Target, a 2Fe-2S ferredoxin-type domain-containing protein from Mycolicibacterium: MGALGRLRRLVARDDGTPPATPRIPEFTVYLDRSQRELAVAQDVSVLEAIEAAGVEAPNSCRNGICGSCETRIISGAPVHRDWYLDDEQRRSGAVMTICVSRAEPGSHLVLDL

Starting antibody Fv, numbered sequentially along each chain: VH: QVQLVQSGAEVKKPGSSVKVSCKASGGIFDDPLTSWVRQAPGQGLEWMGWIIPISGSTNYAQKFQGRVIITADESSNTAYMELNSLKSEDTAVYYCAKLVRIYVRGGSYGTSQRGIIWGQGTMVTVSS VL: DIVLTQTPLSLPVSLGDQASISCRSSQSLVSSSGNTWLHWYLQKPGQSPKLLIYKVSNLFSGVPDRFSGSGSGTDFTLKISRVEAEDLGVYFCSQLSSDLRLTFGAGTKLELK

Folding the sequences together gives this model.
Amino acid sequence: MGALGRLRRLVARDDGTPPATPRIPEFTVYLDRSQRELAVAQDVSVLEAIEAAGVEAPNSCRNGICGSCETRIISGAPVHRDWYLDDEQRRSGAVMTICVSRAEPGSHLVLDL
Amino acid sequence: QVQLVQSGAEVKKPGSSVKVSCKASGGIFDDPLTSWVRQAPGQGLEWMGWIIPISGSTNYAQKFQGRVIITADESSNTAYMELNSLKSEDTAVYYCAKLVRIYVRGGSYGTSQRGIIWGQGTMVTVSS
Amino acid sequence: DIVLTQTPLSLPVSLGDQASISCRSSQSLVSSSGNTWLHWYLQKPGQSPKLLIYKVSNLFSGVPDRFSGSGSGTDFTLKISRVEAEDLGVYFCSQLSSDLRLTFGAGTKLELK
């Protein structure tokens, strides 16, 4: 029984109704200072997932332009979608703009939040 | 080569409206922000507002709130600025400016720097 | 609102001189992440502004290395090590707020003595 099968069993109704199709997270994020593990769905930004968990994170424009949501990466590789960082910062993997940037599907980030 | 081409010069009467277009051409990948800035003769640069074309979200300088409407047509890569209730003080060159990421044919995506490029300007003269 | 104050407003030079232009912000421009959206433009007569330096000190593509930018917090400087005829015109500093509002300095006219 795979992990997907267990998720379907957990949401299944006892009356035999098939469960709703579970959402599979695109990737996961650990917030090191908050000690919170997050799943980030395809249609949800890292910033939105952090806010939904009740953690405060810096932000303003939410479009990857102003740089307010720049966040230090403790580990993991970002997929940059911002307009703020320079090329060296993007190559280093040391920071990301959590309002628009992501990680590879199936991967894991550790953020200094 | 990415260019912003604006509509031609206009002469307007007080109380009328003007709508200036700004069309991006060339090989841009993303266009996340279009800003409108004006410059009266012999004066400095004055920000009017911006639009995020993908969402249609806008923000206007307080001085122009209620008179300016900024729109975008994502399918044609064209932004518009409409200024209503024109006064003689609105005589200026109107510029669009865009954040762009230049797509390099045959090169690695993301190796080109982000650029801020400006249109050629549109002179709007308001006189009786 | 943020006010950018440029000095001098007029800077007469001879070709080959070093030139230095100041831009002072009414508020600190350092974001919580340490980055600063402070740019420098050159506008020649009858032309649109052209980007020279972005984020304080980064030369834009094609800009000669005789241009340099420096500063932090509230005080920023553009320097030209050896002024050439093509450098004449009006220099503007600008900043982008976290809600993407632009502010411009009044300009510095670099002109021949």

Nothing here is measured in a lab: the structures and the verdict on each mutant are computed predictions.

## Mutant 1

VL Leu96, in CDR-L3, only grazes target Ile65. Does VL L96I make a difference?

Result: Predicted binding is weaker, so the starting design remains the reference. The mutant has no reliable pose, and so faint a contact does not explain the loss.

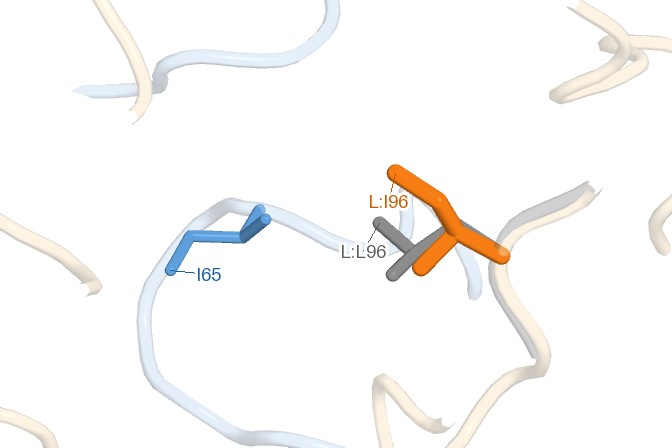
VL L96I beside target Ile65, with the old side chain gray, the new one orange and the target blue. Only one of the repeated predictions is pictured each time, with dashes for its possible hydrogen bonds; the text counts only contacts that most of the models share.

## Mutant 2

VH Leu33 in CDR-H1 rests against target Ile65, while VL Ser33 in CDR-L1 hydrogen-bonds to target Glu70. What follows from VH L33V with VL S33R?

Result: This is a much poorer predicted binder, with no dependable pose. Arginine could pair with glutamate but may be too long for the serine's place, and valine may fall short of target Ile65. Either mutation could be responsible.

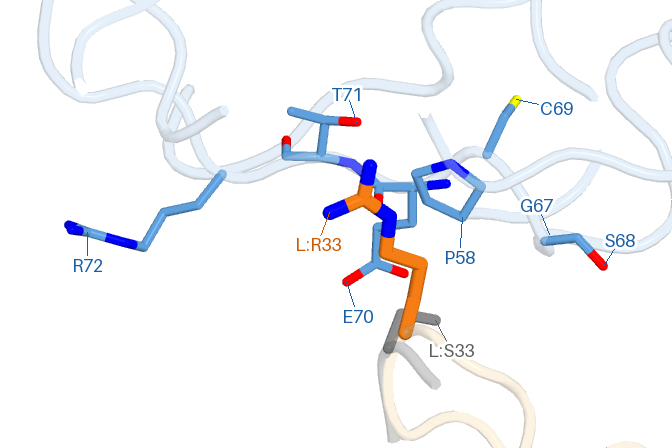
VL S33R near target Ser68, Glu70 and Arg72.

## Mutant 3

VH Arg114 in CDR-H3 lies against target Trp83 and Tyr84 and hydrogen-bonds to their backbone, close to the like-charged target Arg90. VL Asp99 brushes target Ser60. How does VH R114F with VL D99G fare?

Result: It is expected to be a weaker binder, and its placement is uncertain. A rigid phenyl ring may suit the polar backbone poorly, or glycine may loosen CDR-L3.

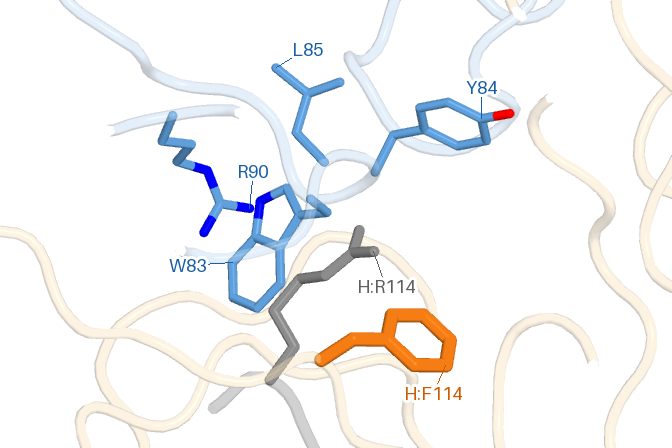
VH R114F with target Trp83, Tyr84 and Arg90.

## Mutant 4

VL Ser31 lightly touches target Tyr84, and VL Leu100 in CDR-L3 covers target Cys61, Ile65 and Cys66. What does VL S31A/L100D do?

Result: Predicted binding is far weaker, and no clear pose emerges. Putting a charge against a nonpolar patch is the likelier cause, although the aspartate is not tested alone.

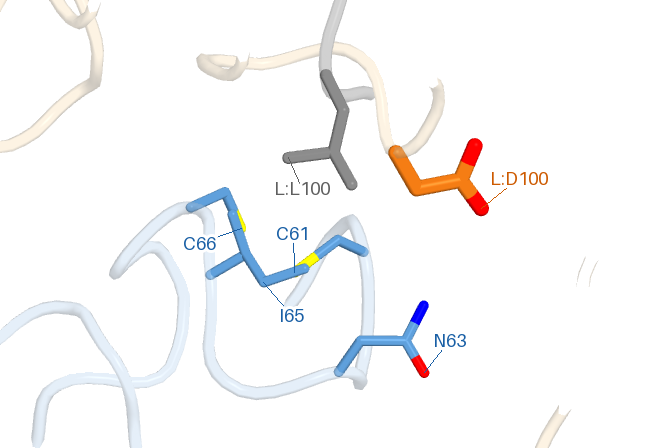
VL L100D with target Cys61, Ile65 and Cys66.

## Mutant 5

VH Leu33 and Leu99 both meet target Ile65, and the latter also meets target Trp83. VH Ser112 skims target Asp87, as VL Ser97 does target Cys66. What comes of VH L33I/L99V/S112G with VL S97I?

Result: The mutant is expected to be a much weaker binder, and its contacts cannot be trusted. Side chains that branch next to the backbone may fit the hydrophobic patch badly, but the four effects cannot be separated.

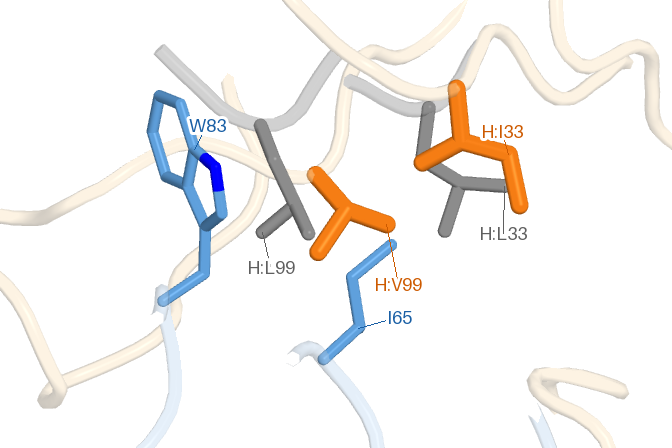
VH L33I/L99V beside target Ile65 and Trp83.

## Mutant 6

VH Asp31 has no lasting contact, VH Leu99 spans target Ile65 and Trp83, VH Arg114 bonds to the backbone of target Trp83 and Tyr84, and VL Leu96 grazes target Ile65. What about VH D31G/L99Y/R114K with VL L96Q?

Result: It is a poorer predicted binder, without a settled pose. Tyrosine's bulk or glutamine's polarity near target Ile65 might contribute.

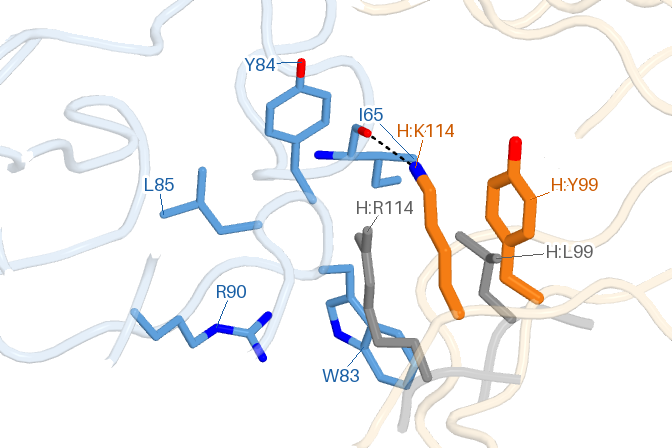
VH L99Y/R114K with target Ile65, Trp83, Tyr84 and Arg90.

## Mutant 7

VH Ile52 in CDR-H2 leans on target Asn63. Does VH I52L matter?

Result: Predicted binding is about the same, and the reference stays. Leucine only brushes target Asn63, suggesting that close packing here adds little.

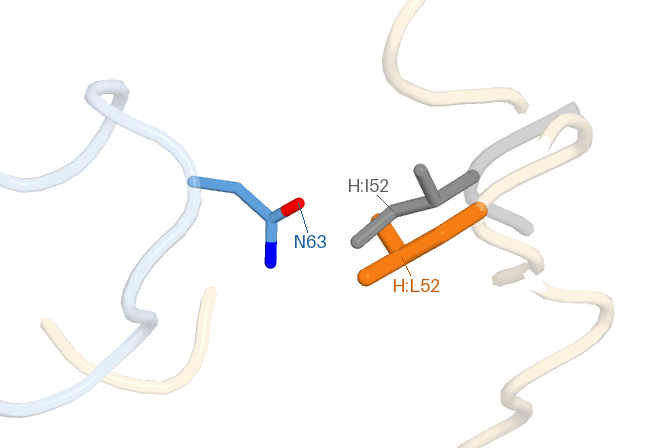
VH I52L next to target Asn63.

## Mutant 8

VH Ser112 scarcely reaches target Asp87, while VH Arg114 holds target Trp83 and Tyr84, near target Arg90. How does VH S112T/R114S compare?

Result: It is a better predicted binder and becomes the reference. VH Thr112 hydrogen-bonds through its backbone to target Asp87, whereas VH Ser114 makes no consistent contact. VL Ser32 and Ser33 gain hydrogen bonds to target Glu70 and Tyr84, respectively. Serine may relieve repulsion from target Arg90 without phenylalanine's bulk, though the threonine could share the credit.

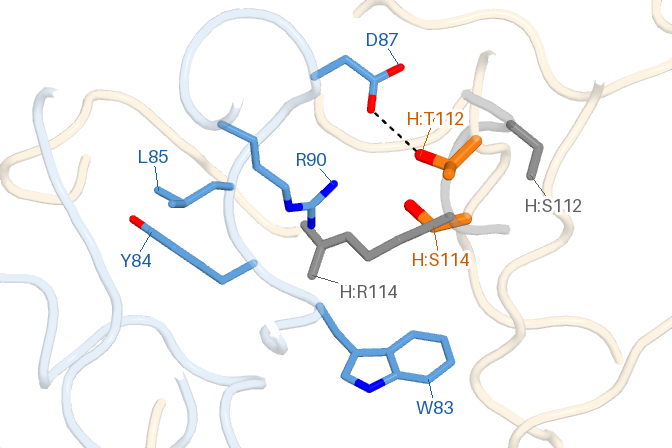
VH S112T/R114S with target Trp83, Tyr84, Asp87 and Arg90.

## Mutant 9

The framework residue VL Trp37 contacts target Ile65, Trp83 and Tyr84, and hydrogen-bonds to the backbone of that isoleucine. What is the effect of VL W37Y?

Result: Predicted binding is much weaker. Tyrosine keeps most contacts, trading packing against target Trp83 for a hydrogen bond to its backbone. That hardly explains so large a loss; perhaps the broader indole ring fills the space better.

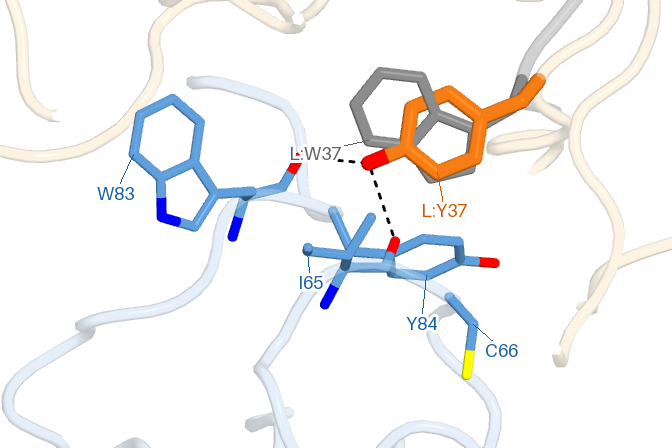
VL W37Y among target Ile65, Cys66, Trp83 and Tyr84.

## Mutant 10

VH Pro32 in CDR-H1 sits against target Trp83, and VL Leu96 just reaches target Ile65. What happens with VH P32T and VL L96Y?

Result: A far poorer predicted binder emerges, with no trustworthy pose. Losing proline may relax the loop, or tyrosine may crowd the interface.

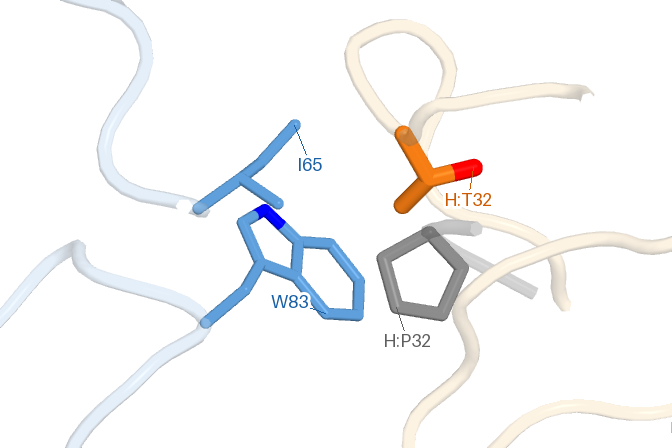
VH P32T near target Ile65 and Trp83.

## Mutant 11

VH Ile52 contacts target Asn63, and VL Ser33 bonds to target Glu70 and Tyr84. VL Trp37 spans target Ile65, Trp83 and Tyr84, while VL Ser97 skims target Cys66. How does VH I52Y with VL S33T/W37I/S97I fare?

Result: It is expected to be a far weaker binder and cannot be placed reliably. Given mutant 9, losing the tryptophan is a plausible cause, though any of the others may contribute.

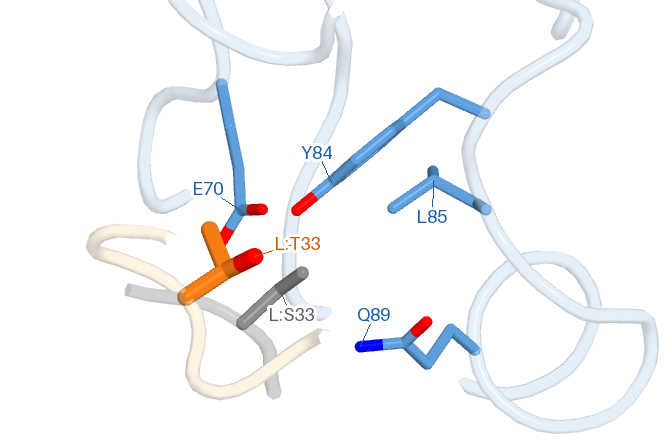
VL S33T with target Glu70, Tyr84 and Gln89.

## Mutant 12

VH Arg101 bonds to the backbone of target Asp82 and lies on target Trp83, near target Arg90. VL Ser98 touches target Cys66, and its backbone bonds to target Ser60. What does VH R101S with VL S98K change?

Result: Predicted binding is essentially unchanged, so neither mutation is kept. VH Ser101 still meets target Trp83 and VL Lys98 preserves both contacts, although VL Leu100 loses its packing against target Cys66. Reduced repulsion may offset the arginine's lost hydrogen bond.

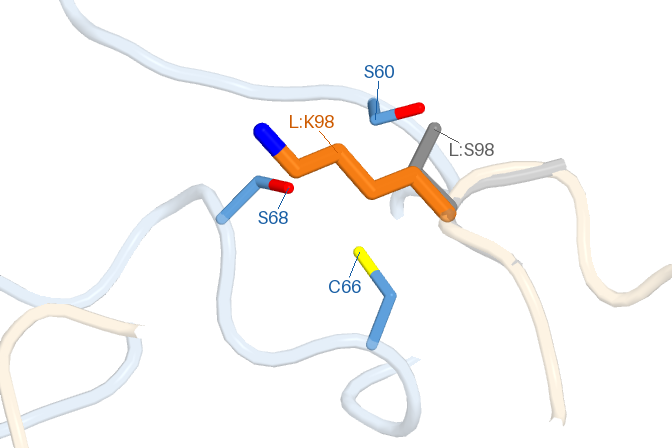
VL S98K beside target Ser60, Cys66 and Ser68.

## Mutant 13

VH Gln113 in CDR-H3 has no persistent contact with the target. Does VH Q113D have any effect?

Result: Predicted binding is stronger, making this the reference. The aspartate sits near the like-charged target Asp86, VH Ser114 now rests on target Trp83, and VL Ser33 loses its bond to target Tyr84. These contacts do not readily explain the gain, which may reflect a shift in the loop.

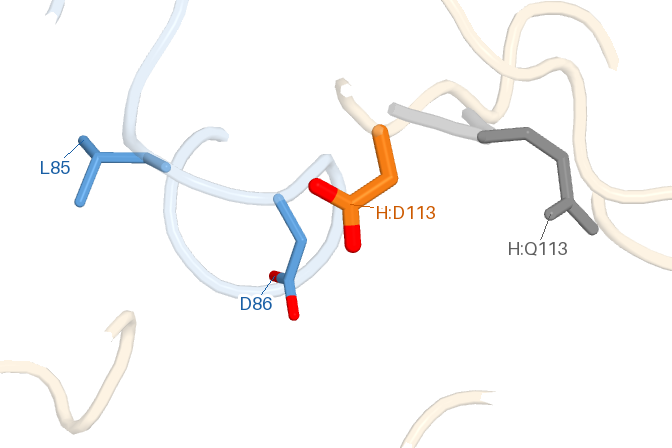
VH Q113D near target Leu85 and Asp86.

## Mutant 14

VH Val104 makes no stable contact, VH Thr112 hydrogen-bonds to target Asp87, and VL Ser32 to target Glu70. VL Ser98 bonds to target Ser60 and Cys61 and touches target Cys66. What follows from VH V104R/T112L with VL S32I/S98T?

Result: The mutant is expected to be a stronger binder and takes over as the reference. VH Arg104 forms salt bridges with target Asp86 and Glu88. VH Leu112 and VL Ile32 lie against target Asp87 and Glu70, respectively, bonding through their own backbones, and VL Thr98 retains the serine's contacts.

Elsewhere, VL Asn35 gains a bond to the backbone of target Tyr84, VL Trp37 reaches target Cys66, and VH Leu33 eases off target Ile65. Charge pairing is an appealing explanation, but no mutation is isolated.

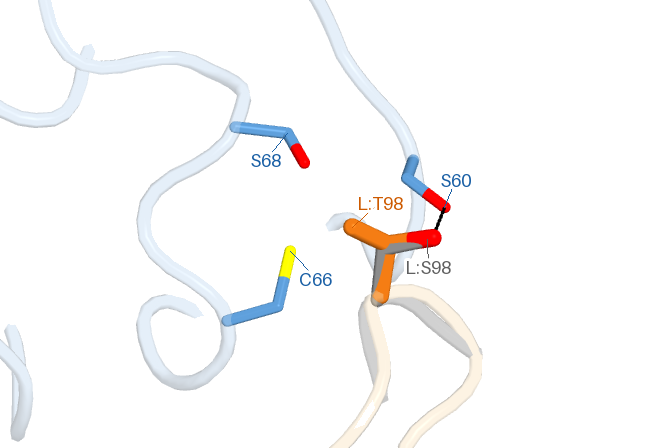
VL S98T with target Ser60, Cys66 and Ser68.

## Mutant 15

VH Leu33 now only grazes target Ile65, while VL Ser31 hydrogen-bonds to target Tyr84. How does VH L33Y with VL S31G compare?

Result: It is a comparable predicted binder, and the reference stands. Tyrosine presses against target Ile65, while glycine merely brushes target Glu70 and Tyr84. Added packing may balance the lost hydrogen bond.

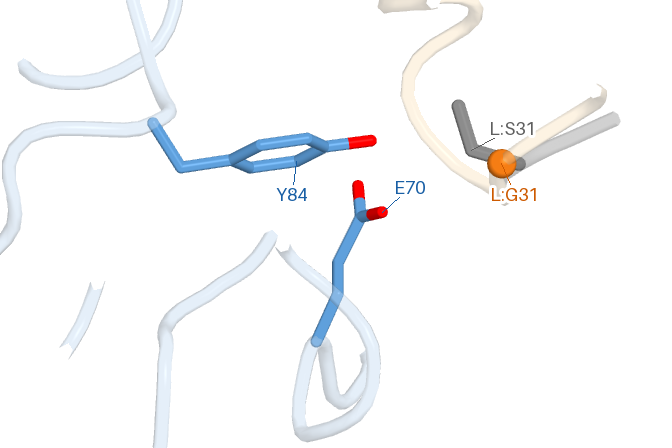
VL S31G near target Glu70 and Tyr84.

## The resulting design

Mutant 14 is the best overall and a far better predicted binder than the start. It carries VH V104R/S112L/Q113D/R114S and VL S32I/S98T, and its interface is modelled with confidence.

Sequence: VH: QVQLVQSGAEVKKPGSSVKVSCKASGGIFDDPLTSWVRQAPGQGLEWMGWIIPISGSTNYAQKFQGRVIITADESSNTAYMELNSLKSEDTAVYYCAKLVRIYRRGGSYGTLDSGIIWGQGTMVTVSS VL: DIVLTQTPLSLPVSLGDQASISCRSSQSLVSISGNTWLHWYLQKPGQSPKLLIYKVSNLFSGVPDRFSGSGSGTDFTLKISRVEAEDLGVYFCSQLSTDLRLTFGAGTKLELK

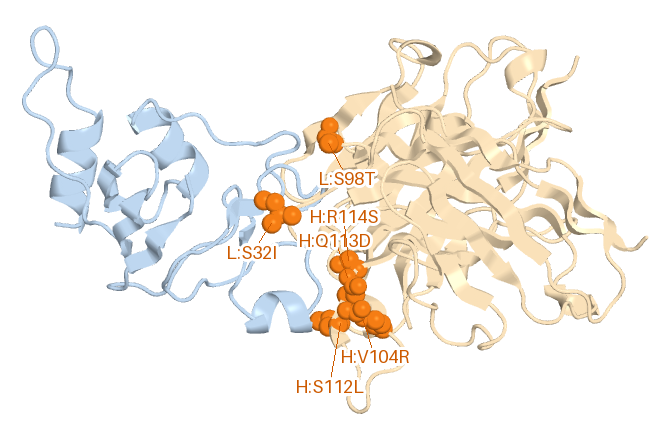
The whole complex, with the target pale blue, the binder pale orange and side chains that differ from the start as orange spheres.

## What this target wants

The predictions favor nonpolar cover over target Ile65, Cys66, Trp83 and Tyr84. Tryptophan at VL 37 has the clearest support, since even tyrosine is much poorer, and leucine is preferred to isoleucine at VL 96. VL Leu100, VH Leu99 and VH Pro32 complete this surface, though they are tested only in combinations.

Around it, the favored design supplies hydrogen bonds: VL Ser33 to target Glu70 and Tyr84, VL Asn35 to target Tyr84 and Gln89, and VL Thr98 to target Ser60 and Cys61, largely through backbone. Its CDR-H3 meets the target's acidic stretch from Asp86 to Glu88 with arginine at VH 104 and a backbone bond from VH 112. A small serine at VH 114 accompanies a gain, and aspartate at VH 113 helps by itself despite its acidic neighbor.

The predictions tolerate leucine at VH 52 and, in paired mutants, tyrosine at VH 33 and serine at VH 101. They argue against shrinking VL Trp37 and, less certainly, against a negative charge at VL 100, arginine at VL 33, isoleucine at VL 97, valine or isoleucine at VH 33, and a bulky or positive side chain at VH 114.